The site on SecB, a protein-export chaperone from Clostridium, poses a problem of mixed chemistry. Acidic and basic side chains lie close together along strands and loops, interspersed with hydrophobic ones, so a charge placed to attract one residue risks repelling its neighbour.

Target sequence: MKNSVLQFANPTLTELKYKVNKNFNSEGPIKLKIRLETRVNKCNENNSAIVEVRLKVFSKKEFEEAPFYIHVSMQGEFRWENDIDNKVLEKLLKSNAPSIILSYLRPYVSTLTTGSGFDPLILPLLDLTENEVIYDESLK

Starting design, a 90-residue minibinder: MKAYKFKIENSDGEEYDVYVVVDSDDIEVKELRDLAAEHVEDEIPDGLSRFNVVIDGKPVRIKAVSSDKDKVEKALEELKKEEDIEEIEV

All structures and binding effects here were computed, and only experiments could confirm them. At the start, the binder's third strand paired with the target backbone at I34 and L36, while its first helix faced target K33, R35 and S59. Every change was made in the binder.

## Step 1: F51L + D68S

With F51L + D68S, the modelled interaction got stronger. Leucine in the third strand rested against target E37, as phenylalanine had, and loop position 68 had no lasting contact in either form. Elsewhere, binder E38 gained a hydrogen bond to the backbone of target K61, and binder S49 one to target R39. Neither change could be credited alone, and the pair became the running best.

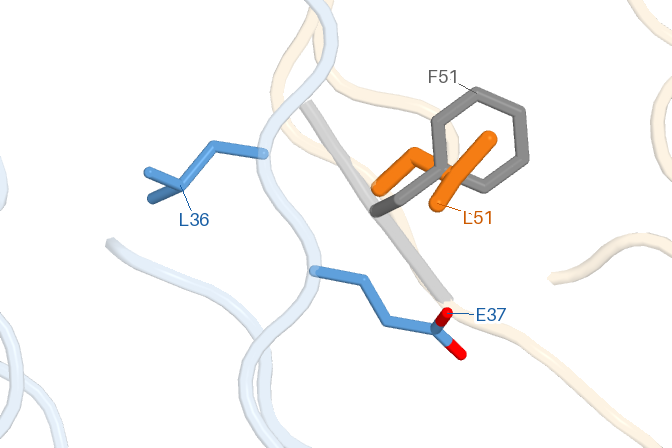
F51L beside target L36 and E37, with the old side chain gray, the new one orange and target residues blue. Only one of the repeated predictions is pictured each time, with dashes for its possible hydrogen bonds; the text counts only contacts that most of the models share.

## Step 2: E38Y

E38Y left the score essentially level and was not kept. The helix glutamate had hydrogen-bonded to target S59 and the backbone of K60 and K61. Tyrosine instead lay across target R35, S59, K61 and E62, hydrogen-bonding to E62. Its broader contact may have offset the lost polar bonds.

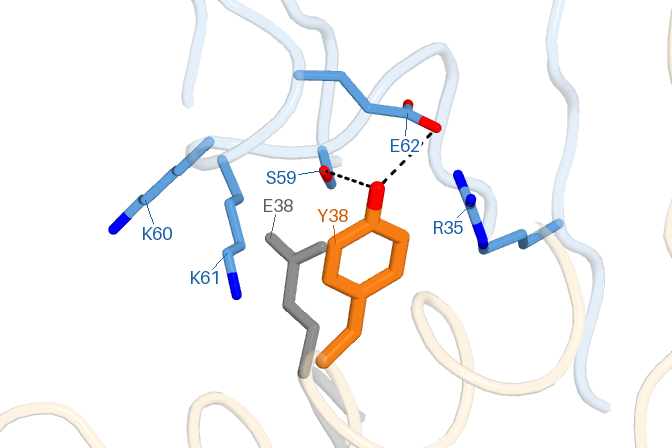
E38Y with target R35, S59, K60, K61 and E62.

## Step 3: E38Q + L48Y

The E38Q + L48Y variant was inferior by the score and was dropped. Glutamine hydrogen-bonded to target R35 and S59 but lacked glutamate's bonds to the target backbone. Tyrosine kept loop position 48 against target I134. Binder E31 also lost its salt bridge to target K33, leaving several possible causes.

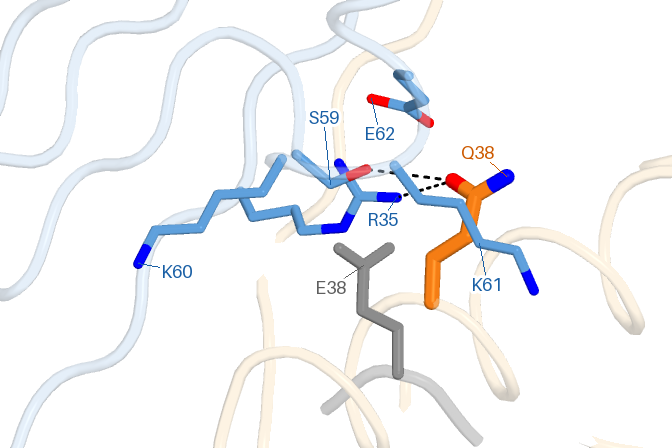
E38Q with target R35, S59, K60, K61 and E62.

## Step 4: V54I

V54I made no appreciable difference to the modelled interaction. Backbone pairing with target I34 persisted, and the extra carbon reached target L126. That hydrophobic contact apparently added little, and valine stayed.

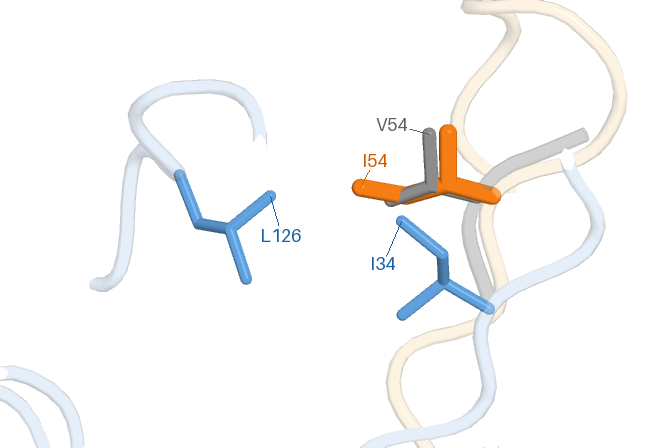
V54I near target I34 and L126.

## Step 5: E31D + E41Q

E31D + E41Q was expected to bind about as well as the running best, which stood. Both changes lay in the first helix. Aspartate kept the salt bridge to target K33 but sat near the like charge of target E62, while glutamine gave up the bridge to target K61. Binder E38 traded its hydrogen bonds for a bridge to target K56, possibly compensating.

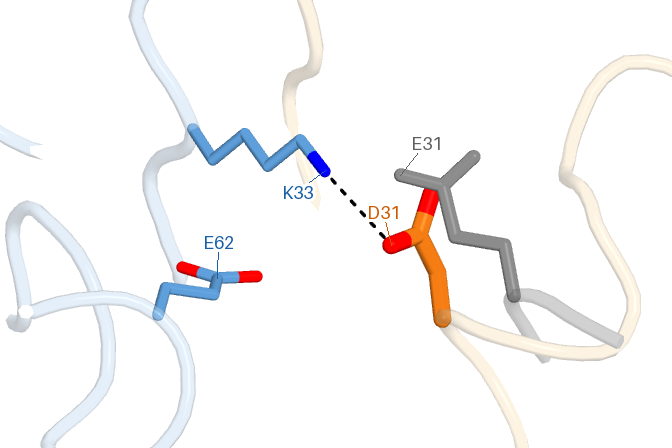
E31D with target K33 and E62.

## Step 6: E31F + E38V + D56T

After E31F + E38V + D56T, the modelled interaction got much weaker, and the variant was discarded. It could not be placed reliably on the target, so its contacts were unknown. Three acids had gone together: E31 had bridged to target K33, E38 had bonded to target S59–K61, and D56 had lain against target K31. Losing so much charge opposite lysines was a plausible cause.

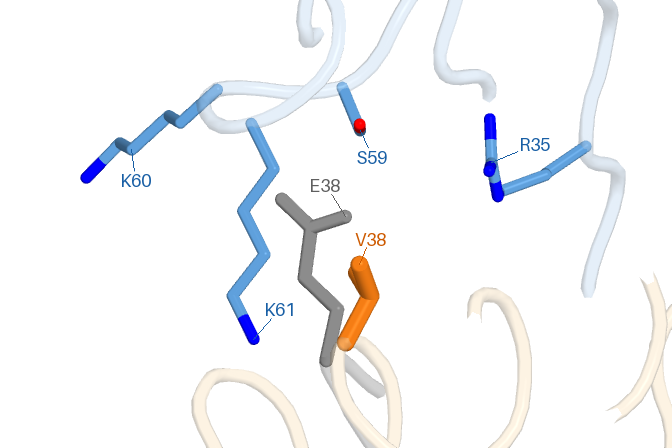
E38V, laid onto the earlier design's pose, with target R35, S59, K60 and K61.

## Step 7: N52R + K63A

N52R + K63A gave a design expected to be a weaker binder, and it was set aside. Arginine preserved strand pairing with target L36 but swapped asparagine's hydrogen bond to target N131 for one to the E130 backbone. Alanine removed the fourth strand's bridge from position 63 to target E132. Binder R61 picked up E132, apparently without making up the loss.

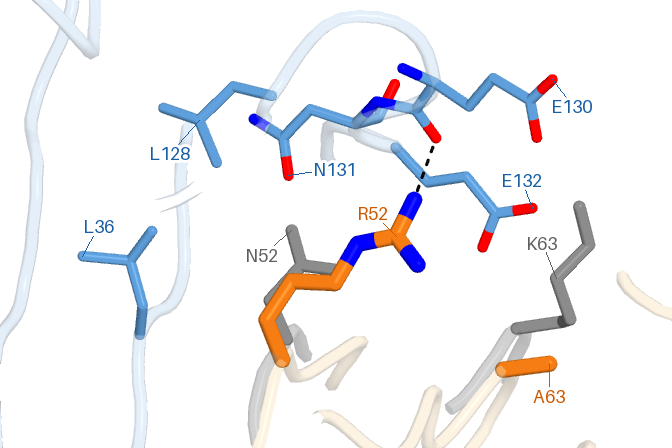
N52R + K63A with target L36, L128, E130, N131 and E132.

## Step 8: E41D + S49F

E41D + S49F was far inferior by the score and was not adopted. No dependable bound arrangement emerged. Previously, E41 had bridged to target K61 and S49 had hydrogen-bonded to target E37 and R39. A phenyl ring cannot make those bonds and may have crowded the strand, although the two changes were not separated.

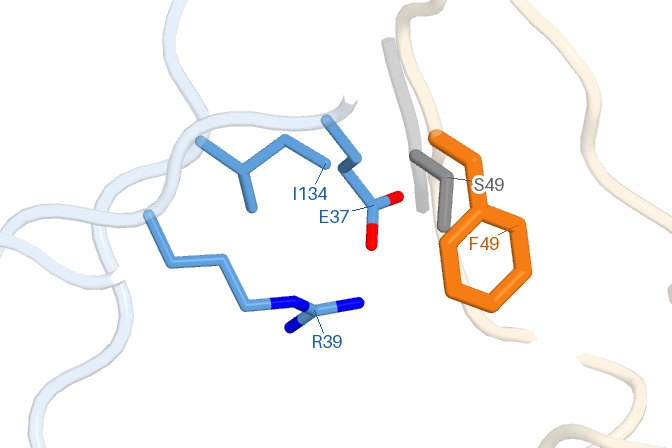
S49F beside target E37, R39 and I134.

## Step 9: E43W + L48E

The modelled interaction got weaker with E43W + L48E, so neither loop change was retained. Tryptophan removed a likely repulsion from target E37 but replaced salt bridges to target R54 and K56 with simple packing. Glutamate at 48 only grazed target I134, which leucine had covered. Each position seemed to have lost the chemistry its partners favored.

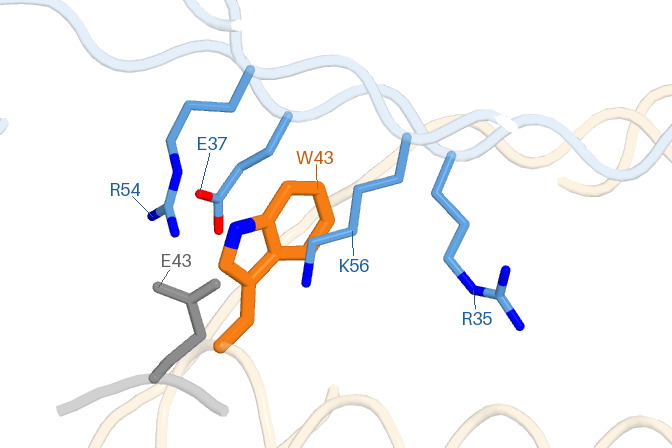
E43W with target R35, E37, R54 and K56.

## Step 10: E38A

E38A was expected to be a much stronger binder and became the running best. Alanine shed all of glutamate's hydrogen bonds and only brushed target R35 and S59. Binder D42, however, now met target S59 and bonded to the K60 backbone, and binder R50 bonded to the backbone of target V133. Alanine favors helices and may have let this one seat better. Size alone was an incomplete explanation, since tyrosine had matched glutamate.

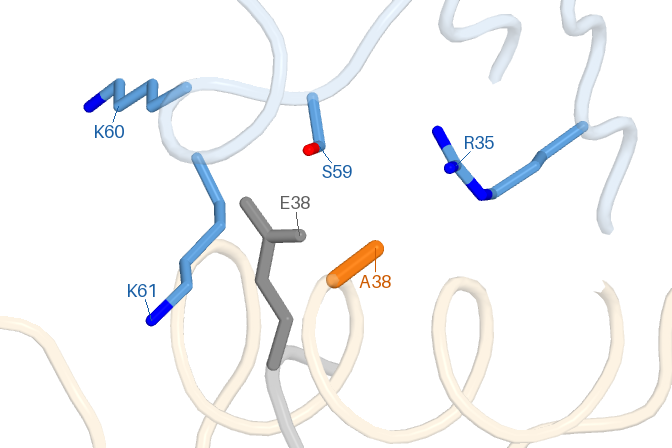
E38A with target R35, S59, K60 and K61.

## Step 11: E41R + R50F

With E41R + R50F, the modelled interaction got far weaker, and the pair was rejected. The variant's position on the target was uncertain. R50 had lain along target E132 and I134, bridging to E132 and bonding to the V133 backbone. Phenylalanine could supply neither polar link, and arginine at 41 put a positive charge where glutamate had touched target K61. Either could have contributed.

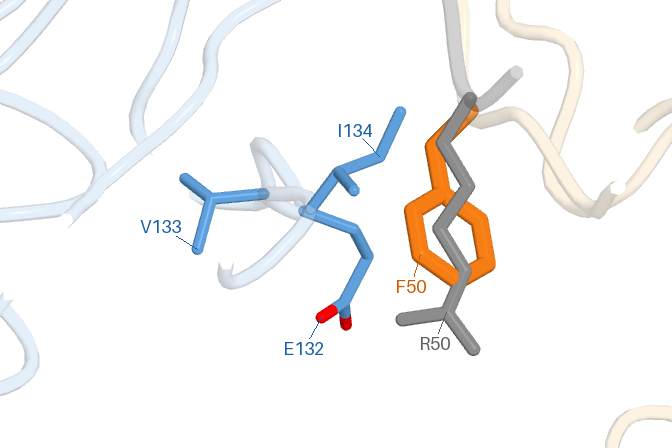
R50F near target E132, V133 and I134.

## Step 12: E43D + V53F + P59I

E43D + V53F + P59I proved inferior by the score and went no further. The shorter acid at 43 lost its bridge to target K56. Phenylalanine sat against target R35 as valine had, and isoleucine in the fourth strand made only a glancing contact with target D127. The lost bridge was one candidate cause among several.

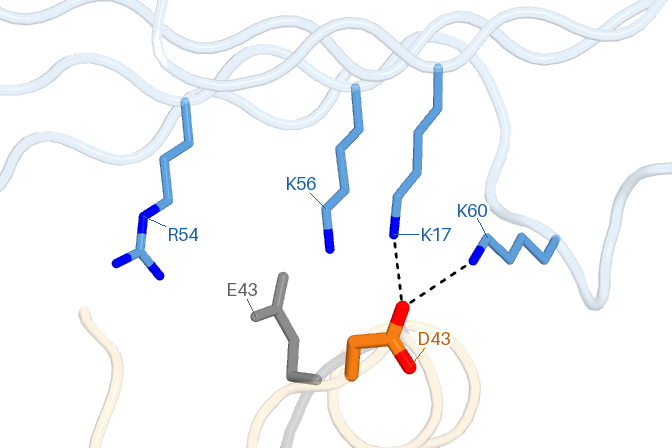
E43D with target K17, R54, K56 and K60.

## Step 13: R50W

R50W alone was expected to be a much weaker binder, and arginine was retained. No trustworthy complex was obtained. This isolated position 50, suggesting that a bulky aromatic could not replace a flexible cation able to both cover target I134 and pair with target E132.

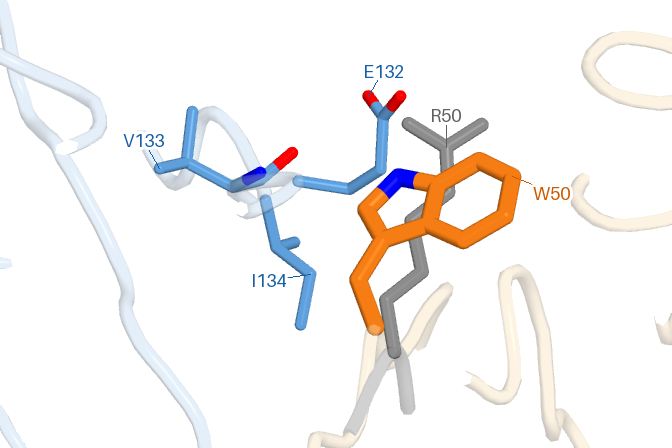
R50W near target E132, V133 and I134.

## Step 14: E31V + R50I

The modelled interaction got weaker under E31V + R50I, leaving the running best in place. Isoleucine still contacted target E132 and I134, and its backbone bonded to target E37, but arginine's salt bridge and V133 bond were gone. Valine at 31 lost the bridge to target K33. Hydrophobic contact seemed insufficient to replace these charge pairs.

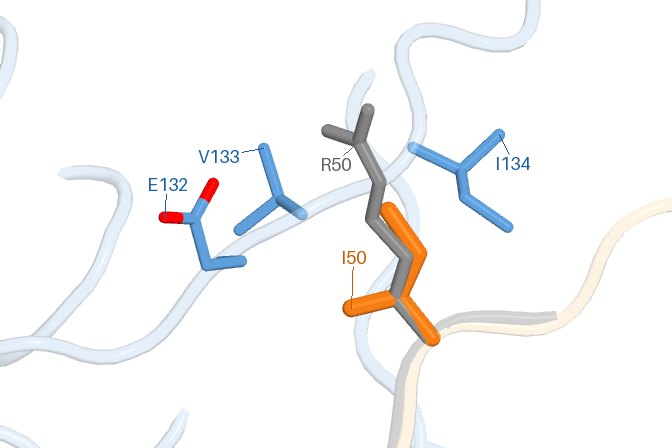
R50I near target E132, V133 and I134.

## Step 15: E41D + L79N + E82K

E41D + L79N + E82K was superior by the score and became the running best. In the second helix, asparagine hydrogen-bonded to target E132, which leucine had only skimmed. Aspartate at 41 lightly touched target K60 and K61, and loop position 82 stayed clear of the target. Binder E31 gained a bridge to target K31, while binder R50 lost its V133 bond. No single change could be credited, but the tolerance of E41D here pointed toward S49F as the problem in step 8.

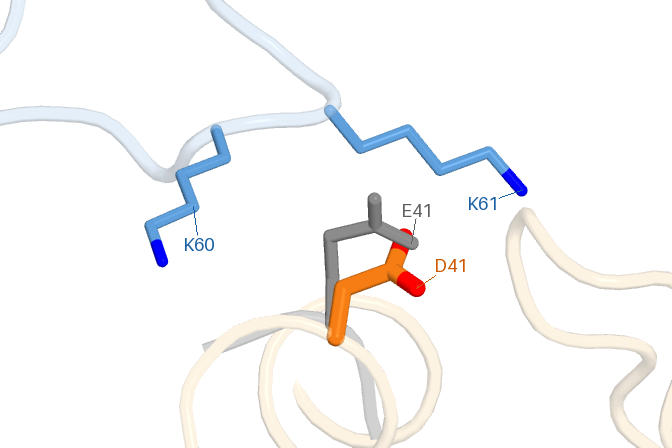
E41D beside target K60 and K61.

## Step 16: V53Q

V53Q was on a par with the running best by the score and was not taken up. Glutamine leaned on target R35 and hydrogen-bonded to it, where valine had made only slight contact. The cost of desolvating polar groups may have cancelled the gain.

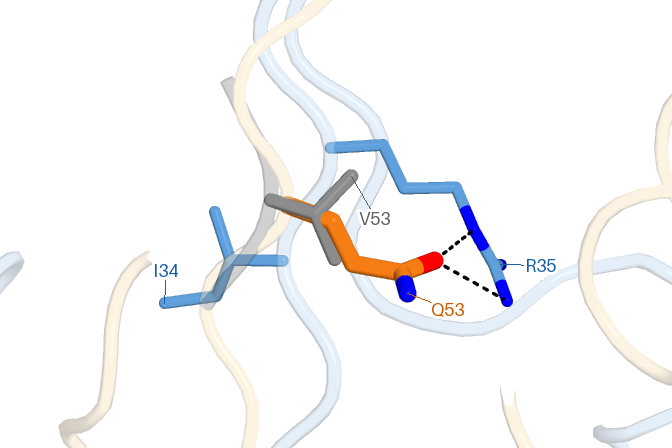
V53Q with target I34 and R35.

## Step 17: A38Q

A38Q was expected to be a weaker binder, so alanine stayed. Glutamine hydrogen-bonded to target R35 and pressed against S59, while binder D42 lost its S59 contact and bridged to target K56. Binder E31 and D34 lost bridges to target K31 and K33, respectively. As step 10 had suggested, a longer polar side chain here seemed to cost contacts elsewhere along the helix.

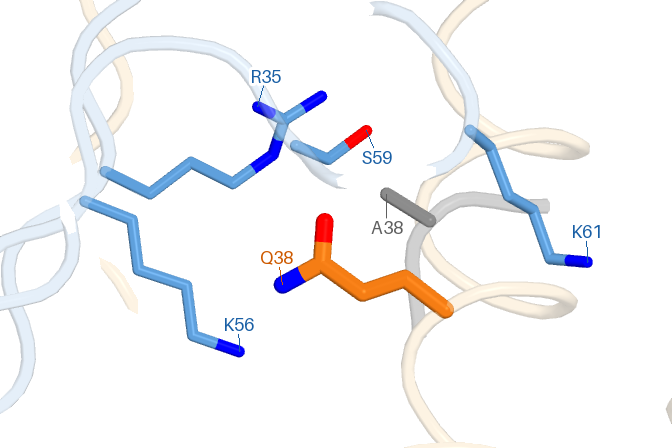
A38Q with target R35, K56, S59 and K61.

## What the target favored

The best design overall came from step 15 and carried E38A, E41D, F51L, D68S, L79N and E82K. It was expected to be a much stronger binder than the start, and its interface was predicted with confidence.

Final sequence: MKAYKFKIENSDGEEYDVYVVVDSDDIEVKELRDLAAAHVDDEIPDGLSRLNVVIDGKPVRIKAVSSSKDKVEKALEENKKKEDIEEIEV

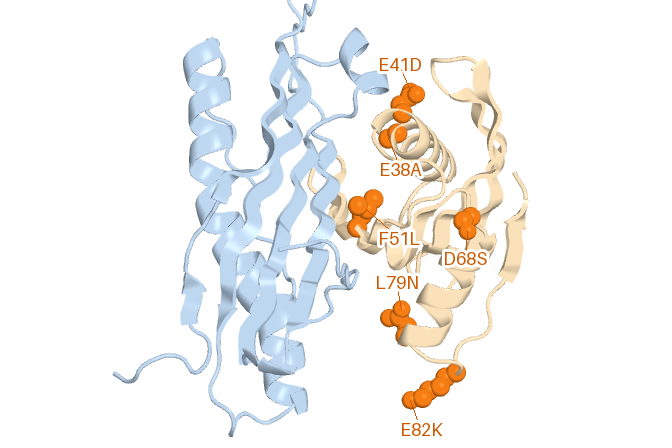
The final complex, with the target pale blue, the binder pale orange and side chains that differ from the start as orange spheres.

The predictions favored a binder with backbone pairing at its centre, from N52, V54 and D56 to target L36, I34 and L32, and complementary charges on either side. Binder acids E31, D34, D42 and E43 faced target K31, K33, R35 and K56. Binder cations R50, R61 and K63 met target E130 and E132, while the amides of binder N52 and N79 bonded to target N131 and E132. Binder L48 covered target I134, and L35 and L51 lay against target R35. Many of these roles rested on modelled contacts or combined changes.

The clearest preferences from single changes were for alanine over glutamate or glutamine at binder position 38, and for arginine over tryptophan at 50. The predictions argued against hydrophobic replacements at 50 and, less certainly, against bulk at 49 or loss of the acids at 31 and 43. Added contacts at 53 and 54 brought no predicted gain in affinity.